Fitting a minibinder to a gamma carbonic anhydrase family protein

The chemical problem at this site was to cover greasy side chains and exposed backbone while accommodating the polar groups around them. The target, a gamma carbonic anhydrase family protein, offered leucines and methionines from its strands, loops and helices, with histidine, tyrosine, arginine and glutamate nearby. All structures and outcomes here were computed from predicted models of the complex, and none was measured.

Target sequence: MKDTNKQHMPSIAESAFIAWNAHVCGDAELAEHTSVWFSATVRADIAPIKIGKNSNIQDNAVVHVDENIPCIVGENVTVGHGAILHSCTVKNGSTIGMGAIVLNEAVIEENSMVGAGALVTQGKTFPAGSLILGSPAKAVRSLTDEEIKAMKKNTENYVRHAAEEKERQKNRE

The 63-residue starting binder: MSVFEQLVALYGPEEAEEVYREASEQARERGYSDEERDQRIAFYLTLAMNGDADLLRRLLRSR

Here is the predicted structure of the unmutated complex.
């Protein structure tokens, strides 16, 4: 689908993988080694979306915005299947679990995890390196160095998986 | 919903009990509270993303 806002076309790095049935439109900026997976939507129609290096937006995930409230995803971020990010900020090294919802102006600080199915309500923020669980979500403790390493490795695996899938998609008849 | 209920929903009651029993044993060995055990399960459950119970159990064993 073509962006009807003629002034704002996506800026997508050559190394990025965009699944054939994903939708990326508007003022979206996707940096090197990013990926947007099957049936995911990145819709920057009424405010900008930025997705930093090595970050992934998994199957059926949605990144959207309200007017004048951008959505910023940092570097080395995993956004799990079916997650919803809406006008929020997710800082470097963080993981958003499958089915989690992060609402307007919430800030997920560096190296944090939002657990599967959690609901982070508007304007909430938590210390860096937090384990954030529940609906409504709370920071329940700090993540350990081992846990942060595990998140980083998982995101790195997704960079490799995206490169492989990009080759498969390129060769599809 | 409790962590145990989440495990039952994902893997069924038999597998959920196995995971919980192993995690409880690890918690005793490592000095974790029941709450810390549950938080570790939630973390690795989130990290596993569509994994089966065997993957979750392997991740919980990692240091």
């Amino acid at each position: 689908m073509k962006d009807t806002n003629k002034q704002h076309m996506p800026s997508i790095a050559e190394s990025a993988f965009i699944a054939w049935n994903a939708h990326v439109c508007g003022d979206a900026e996707l940096a090197e080694h990013t990926s947007v997976w099957f049936s995911a939507t990145v819709r920057a129609d009424i405010a900008p979306i930025k997705i930093g290096k090595n970050s992934n937006i998994q199957d059926n995930a949605v990144v959207h915005v309200d007017e004048n409230i951008p959505c910023i995803v940092g570097e080395n971020v995993t956004v799990g299947h079916g997650a919803i990010l809406h006008s929020c900020t997710v800082k470097n090294g963080s993981t958003i679990g499958m089915g989690a919802i992060v609402l307007n102006e919430a800030v997920i600080e560096e190296n944090s995890m939002v657990g599967a199915g959690a609901l982070v309500t508007q304007g909430k923020t938590f210390p860096a390196g937090s384990l954030i669980l529940g609906s409504p979500a709370k920071a329940v403790r700090s993540l350990t160095d081992e846990e942060i390493k595990a998140m980083k490795k998982n995101t790195e695996n997704y960079v490799r998986h995206a490169a492989e899938e990009k080759e498969r998609q390129k060769n599809r008849e | 919903m409790s962590v145990f209920e989440q495990l039952v929903a994902l893997y069924g009651p038999e597998e959920a009990e196995e995971v919980y029993r192993e995690a409880s044993e690890q918690a005793r060995e490592r000095g974790y509270s029941d709450e810390e055990r549950d938080q570790r399960i939630a973390f690795y459950l989130t990290l596993a993303m569509n994994g089966d119970a065997d993957l979750l159990r392997r991740l919980l064993r990692s240091r």

The binder initially engaged through its third helix, where Q39, A42, F43, T46 and L47 faced the target, and through M49 and N50 in the following loop. Each trial altered the best design so far, called the incumbent, and was compared with it.

Trial 1 introduced F43M, L47M and S62N, and predicted binding became far looser. Binder F43 had rested among target M113, L131, L143, E147 and M151, with binder L47 beside it against M113, A150, M151 and N154. Binder S62 had no steady contact. The variant had no reliable docked arrangement. Flexible methionines may have filled this hydrophobic patch poorly, though no single change could be blamed.

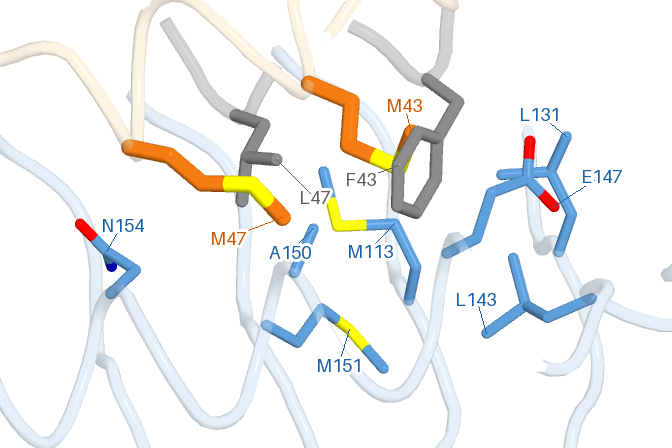
L47M and F43M near target M113, L131, M151 and N154, with old side chains gray, new ones orange and target residues blue. Each close-up shows one of several predicted models, with close polar atoms joined by dashes; the text counts only contacts that most of the models share.

Trial 2, N50D, was predicted to outperform the incumbent. In the binder's loop, asparagine had hydrogen-bonded to target H81. Aspartate kept that bond and added one to target Y158. A carboxylate accepts hydrogen bonds through both oxygens, which plausibly suited these neighboring donors. D50 was carried forward.

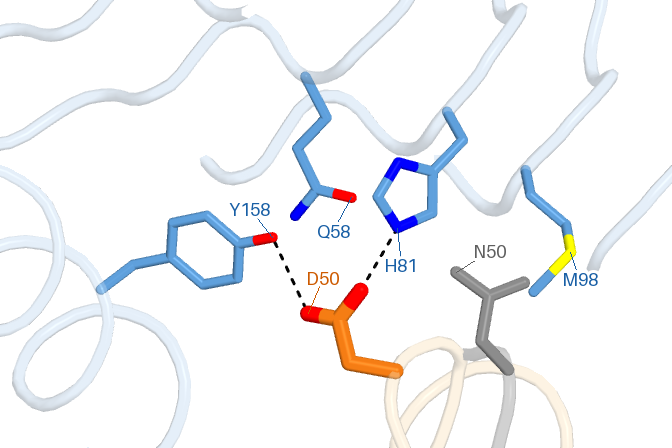
N50D near target Q58, H81, M98 and Y158.

In trial 3, the variant with Q6A, L47I and D50L had far lower predicted affinity than the incumbent and could not be placed with confidence. Binder Q6, in the first helix, had only grazed target A116. The likelier costs were at binder 50, where leucine could not reproduce the side-chain bonds to H81 and Y158, and at 47, where isoleucine altered the shape facing A150, M151 and N154.

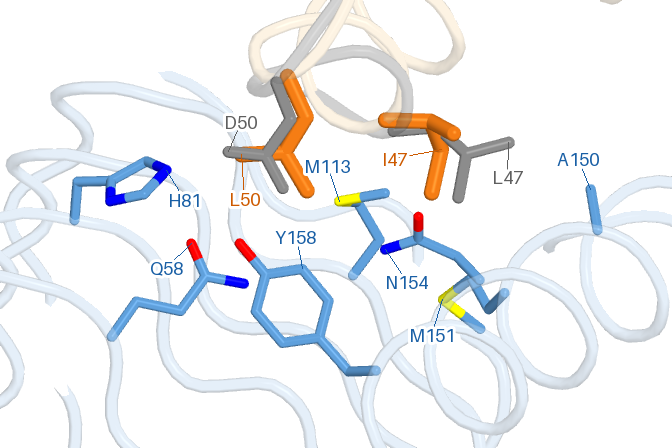
L47I and D50L near target H81, M151, N154 and Y158.

With Q39A in trial 4, predicted binding held about steady. The glutamine had lain against V140 and R141 on a target strand and hydrogen-bonded to R141. Alanine merely brushed L131 and R141, while binder E36 came to rest against R141. Either the bond was worth little or E36 compensated. The incumbent stayed.

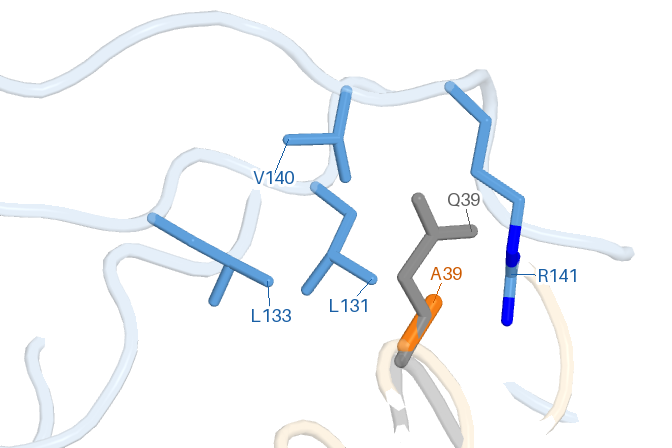
Q39A near target L131, L133, V140 and R141.

Trial 5 combined L10F, A42Q and F43Y, a set predicted to fall far short of the incumbent. In the binder's first helix, F10 pressed on target M98, which leucine had hardly reached. Binder Q42 kept alanine's contact with L133. Binder Y43 hydrogen-bonded to the backbone of E147 but lost L131. Its hydroxyl may have displaced the ring from a better seat, although the other changes could also have contributed.

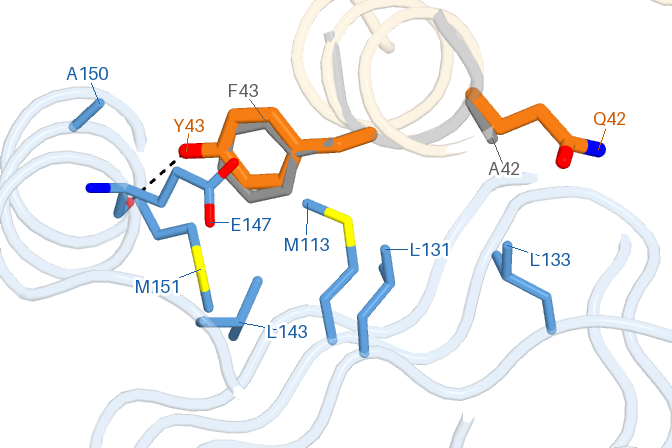
F43Y and A42Q near target L131, L133, E147 and M151.

For trial 6, carrying A42V, F43M and Y44F, computed affinity was far lower, with no dependable pose. Binder Y44 had only skimmed target E147. Valine added branching where alanine had fitted against L133, and methionine removed the aromatic ring from the hydrophobic patch. Either could have disturbed the seating of the helix.

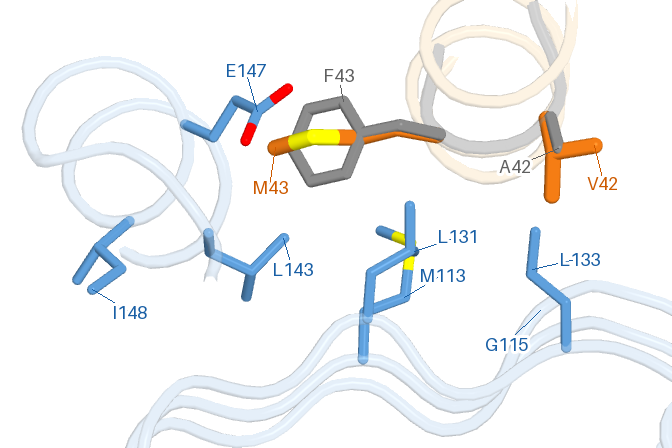
F43M and A42V, laid onto the earlier design's pose, near target M113, L131, L133 and L143.

Introducing Q39V in trial 7 left predicted binding about the same. Valine still lay against target V140 and R141 but could not hydrogen-bond through its side chain. Together with the alanine result, this suggested that glutamine's bond was dispensable. The incumbent was retained.

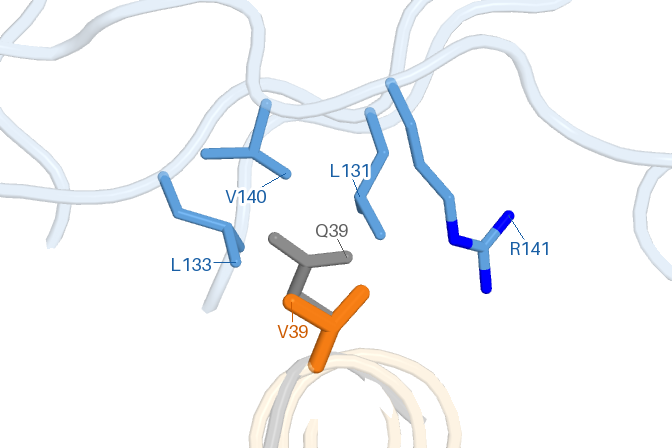
Q39V near target L131, L133, V140 and R141.

The set in trial 8, A42E, M49Q and D50I, underperformed the incumbent in the prediction. Binder E42 still touched target L133, putting a charge beside a hydrocarbon. Binder M49 had covered T78, G80, G97 and M98, whereas glutamine reached only M98. Binder I50 leaned on G80 and M98 and bonded through its backbone to Q58 and Y158, but lost H81. The loop had found other contacts, yet the combination was set aside.

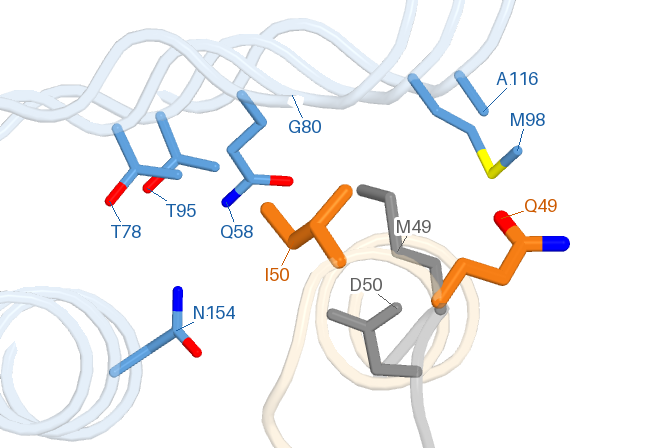
D50I and M49Q, with the old binder laid onto the new pose, near target Q58, T78, G80 and M98.

The T46V variant of trial 9 had higher predicted affinity than the incumbent. Threonine had sat against target M113 and G115 and hydrogen-bonded to the backbone of A116. Valine, nearly the same shape with a methyl in place of the hydroxyl, gave up that bond and nestled against G97, M113, G115 and A116. Nonpolar packing apparently served this surface better, perhaps because burying a hydroxyl means stripping away its water. Elsewhere, the binder's terminal R63 gained a salt bridge with target E146. V46 joined D50 in the incumbent.

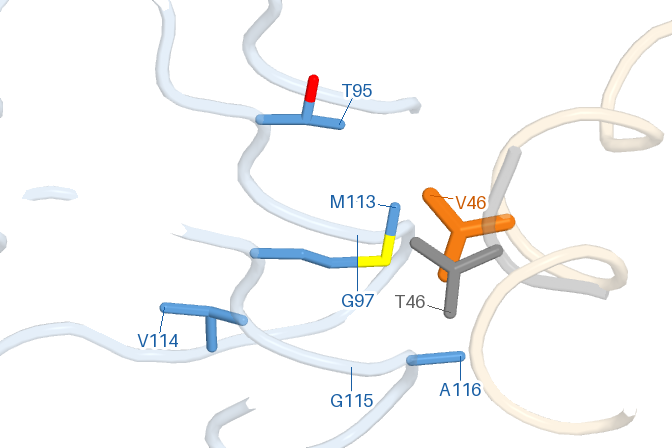
T46V near target G97, M113, G115 and A116.

When trial 10 brought in R40N, F43D and D50S, modelled binding was far looser and no trustworthy pose emerged. Binder R40 had been only marginally in contact with target R141. Aspartate at 43 would have put a charge among leucines and methionines and close to target E147, while serine at 50 was probably too short to span H81 and Y158.

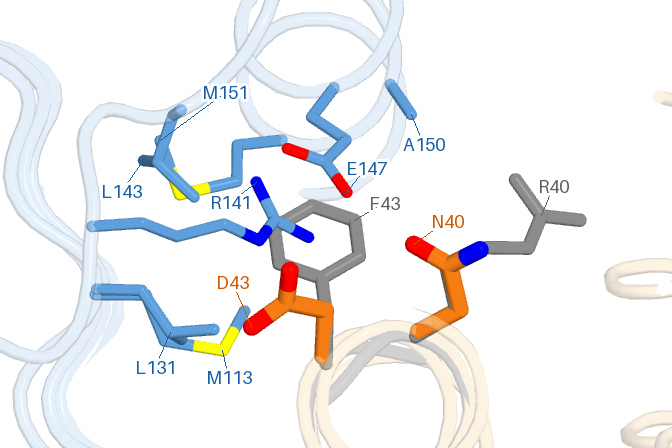
F43D and R40N, laid onto the earlier design's pose, near target M113, L131, R141 and E147.

Trial 11 grouped Y44P, V46T and R63E and was predicted to perform far below the incumbent, without a credible docking. Binder Y44 contributed little contact, but proline lacks the backbone NH that a helix needs. Threonine reversed the earlier gain at 46, and glutamate at 63 would have faced target E146 with a like charge. Their shares could not be separated.

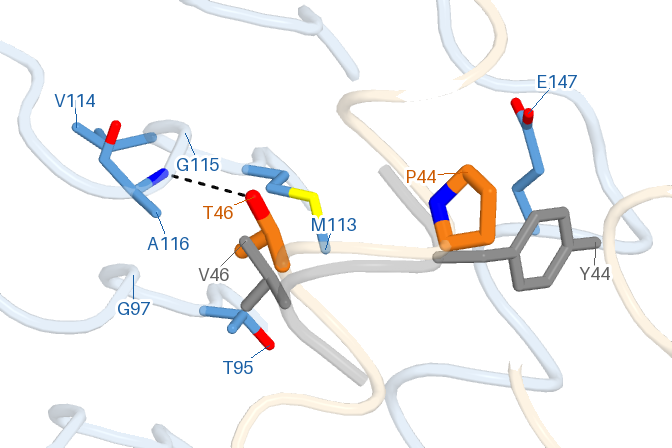
V46T and Y44P near target G97, M113, A116 and E147.

In trial 12, variant L10Q had a predicted affinity similar to the incumbent's. Both leucine and glutamine rested on target M98, so this contact did not seem to require a purely hydrophobic side chain. The change was not kept.

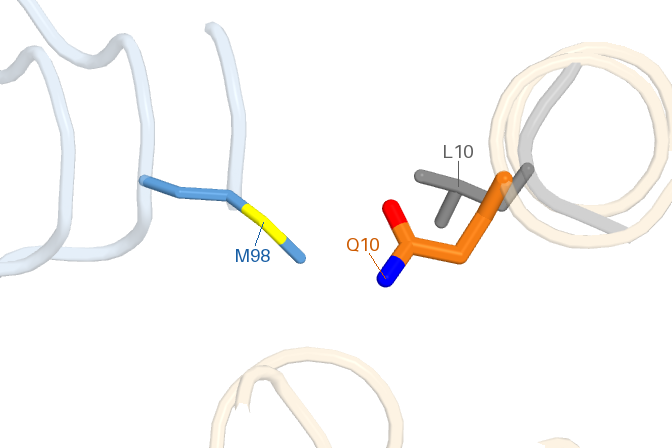
L10Q near target M98.

With R63L alone in trial 13, predicted binding became far looser, and the binder's placement was uncertain. Arginine had lain against E146 on a target helix and formed a salt bridge that leucine could not make. Losing that attraction may have mattered, but it did not fully explain so large a drop, since earlier designs had docked without the bridge.

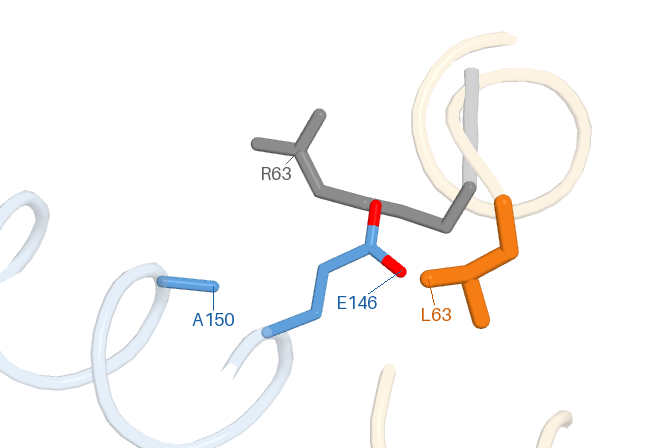
R63L, laid onto the earlier design's pose, near target E146 and A150.

Trial 14, E17L, roughly matched the incumbent in the prediction. This position in the binder's second helix made no steady target contact with either side chain, so the added hydrophobic surface had nothing to work on. E17 stayed.

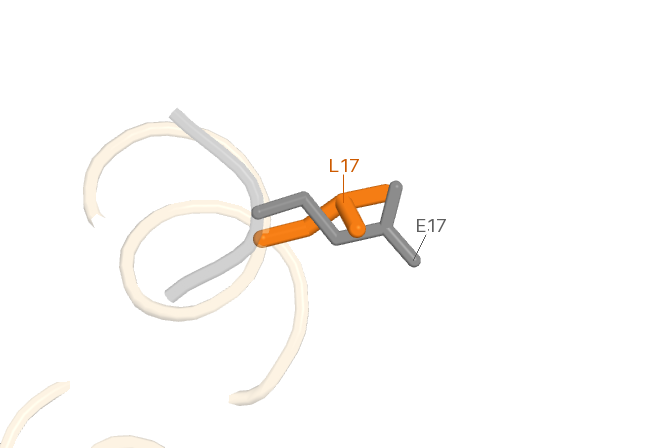
E17L, with no target residue close enough to be drawn.

The variant in trial 15 carried A42I, F43Y and M49L, and its expected affinity was far lower, with no convincing pose. Isoleucine added bulk against target L133, tyrosine brought a hydroxyl to the hydrophobic patch, and leucine replaced a methionine that had reached G80, H81 and M98. As in trial 5, positions 42 and 43 had grown together, leaving the cause unresolved.

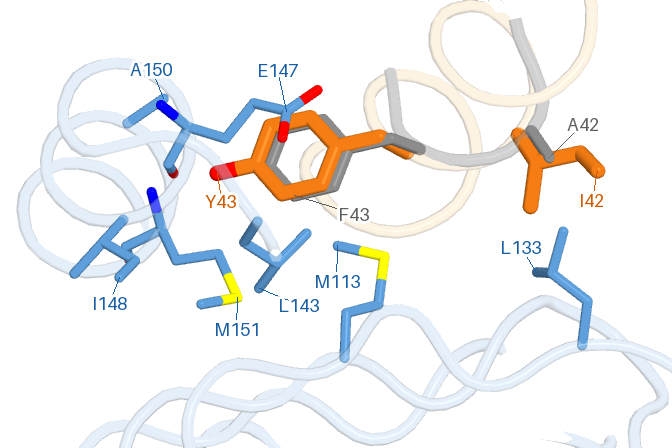
F43Y and A42I, laid onto the earlier design's pose, near target M113, L133, L143 and M151.

Introducing L47G in trial 16 gave far looser predicted binding and left the docking in doubt. Glycine removed the side chain that had covered target M113, A150, M151 and N154, and it also tends to destabilize helices. Since methionine and isoleucine had appeared in poorly ranked combinations too, leucine's particular shape may have mattered.

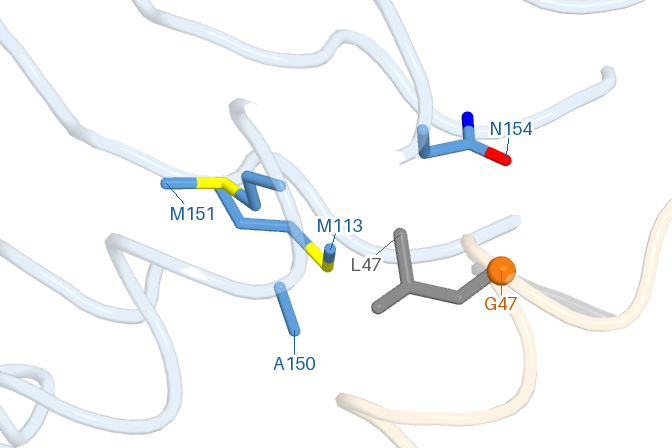
L47G, laid onto the earlier design's pose, near target M113, A150, M151 and N154.

Trial 17 tested D50L alone, and it was predicted to underperform the incumbent by a wide margin. Aspartate had hydrogen-bonded to target H81 and Y158. Leucine lay against G80 and had only a backbone bond to Y158. Binder M49 also lost G80 and H81, and binder L10 lost M98. The carboxylate therefore seemed to hold its neighbors in position as well as making its own bonds.

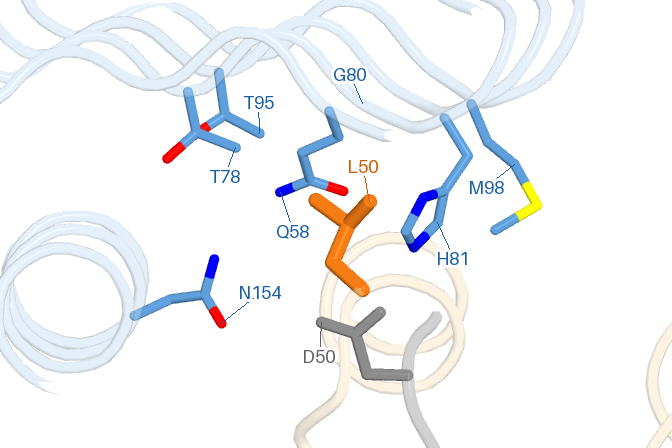
D50L near target Q58, G80, H81 and M98.

In trial 18, the variant with L10M, Q39F and M49Q had higher predicted affinity than the incumbent. Binder M10 kept the contact with target M98. Binder Q39 had by then been touching L131, V140 and R141; phenylalanine kept these, dropped the hydrogen bond to R141 and reached L133, while binder E36 gained a salt bridge with R141. Binder Q49 gave up G80, stayed against H81 and M98, and hydrogen-bonded to target Q58, which it had not done in trial 8, where D50 was absent. Broader strand coverage and better polar pairing were both plausible reasons, but neither was isolated. All three changes were kept.

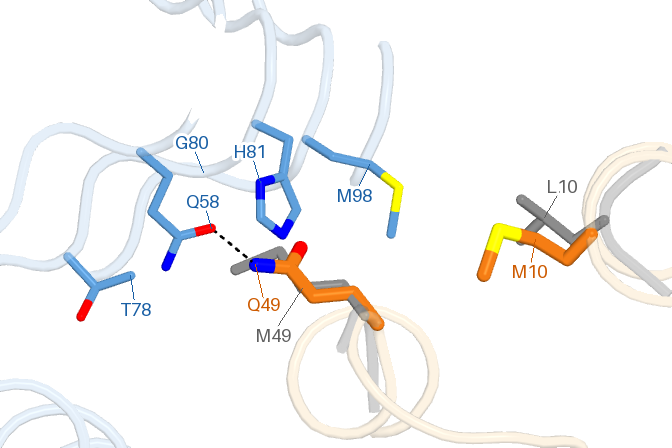
M49Q and L10M near target Q58, G80, H81 and M98.

The best design overall thus carried L10M, Q39F, T46V, M49Q and N50D. It had a confidently modelled interface and was predicted to bind far better than the start.

Final sequence: MSVFEQLVAMYGPEEAEEVYREASEQARERGYSDEERDFRIAFYLVLAQDGDADLLRRLLRSR

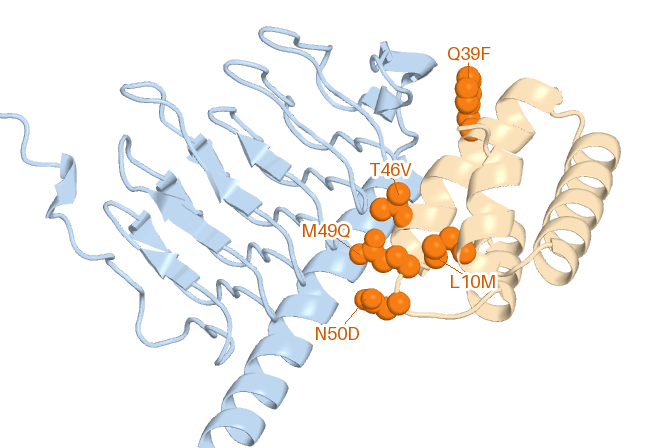
The whole final complex, with the target pale blue, the binder pale orange and side chains that differ from the start as orange spheres.

For this target, the predictions favor a hydrophobic helix face with polar anchors at its edges. On the binder, that means leucine at 47 against target M113 and M151, valine at 46 over G97, G115 and A116, and aspartate at 50 to bond with H81 and Y158. Phenylalanine at 43 and alanine at 42 are best retained, since every variant replacing either ranked lower, although neither was changed alone. Arginine is favored at 63 beside target E146, even though the final model showed contact there without a salt bridge. Positions 10 and 39 are more permissive, with M10, F39 and Q49 supported as a group and binder E36 pairing with target R141. The predictions argue against leucine at 50 or 63, glycine at 47 and a hydroxyl at 46, and more tentatively against charge in the hydrophobic patch or proline in the binding helix.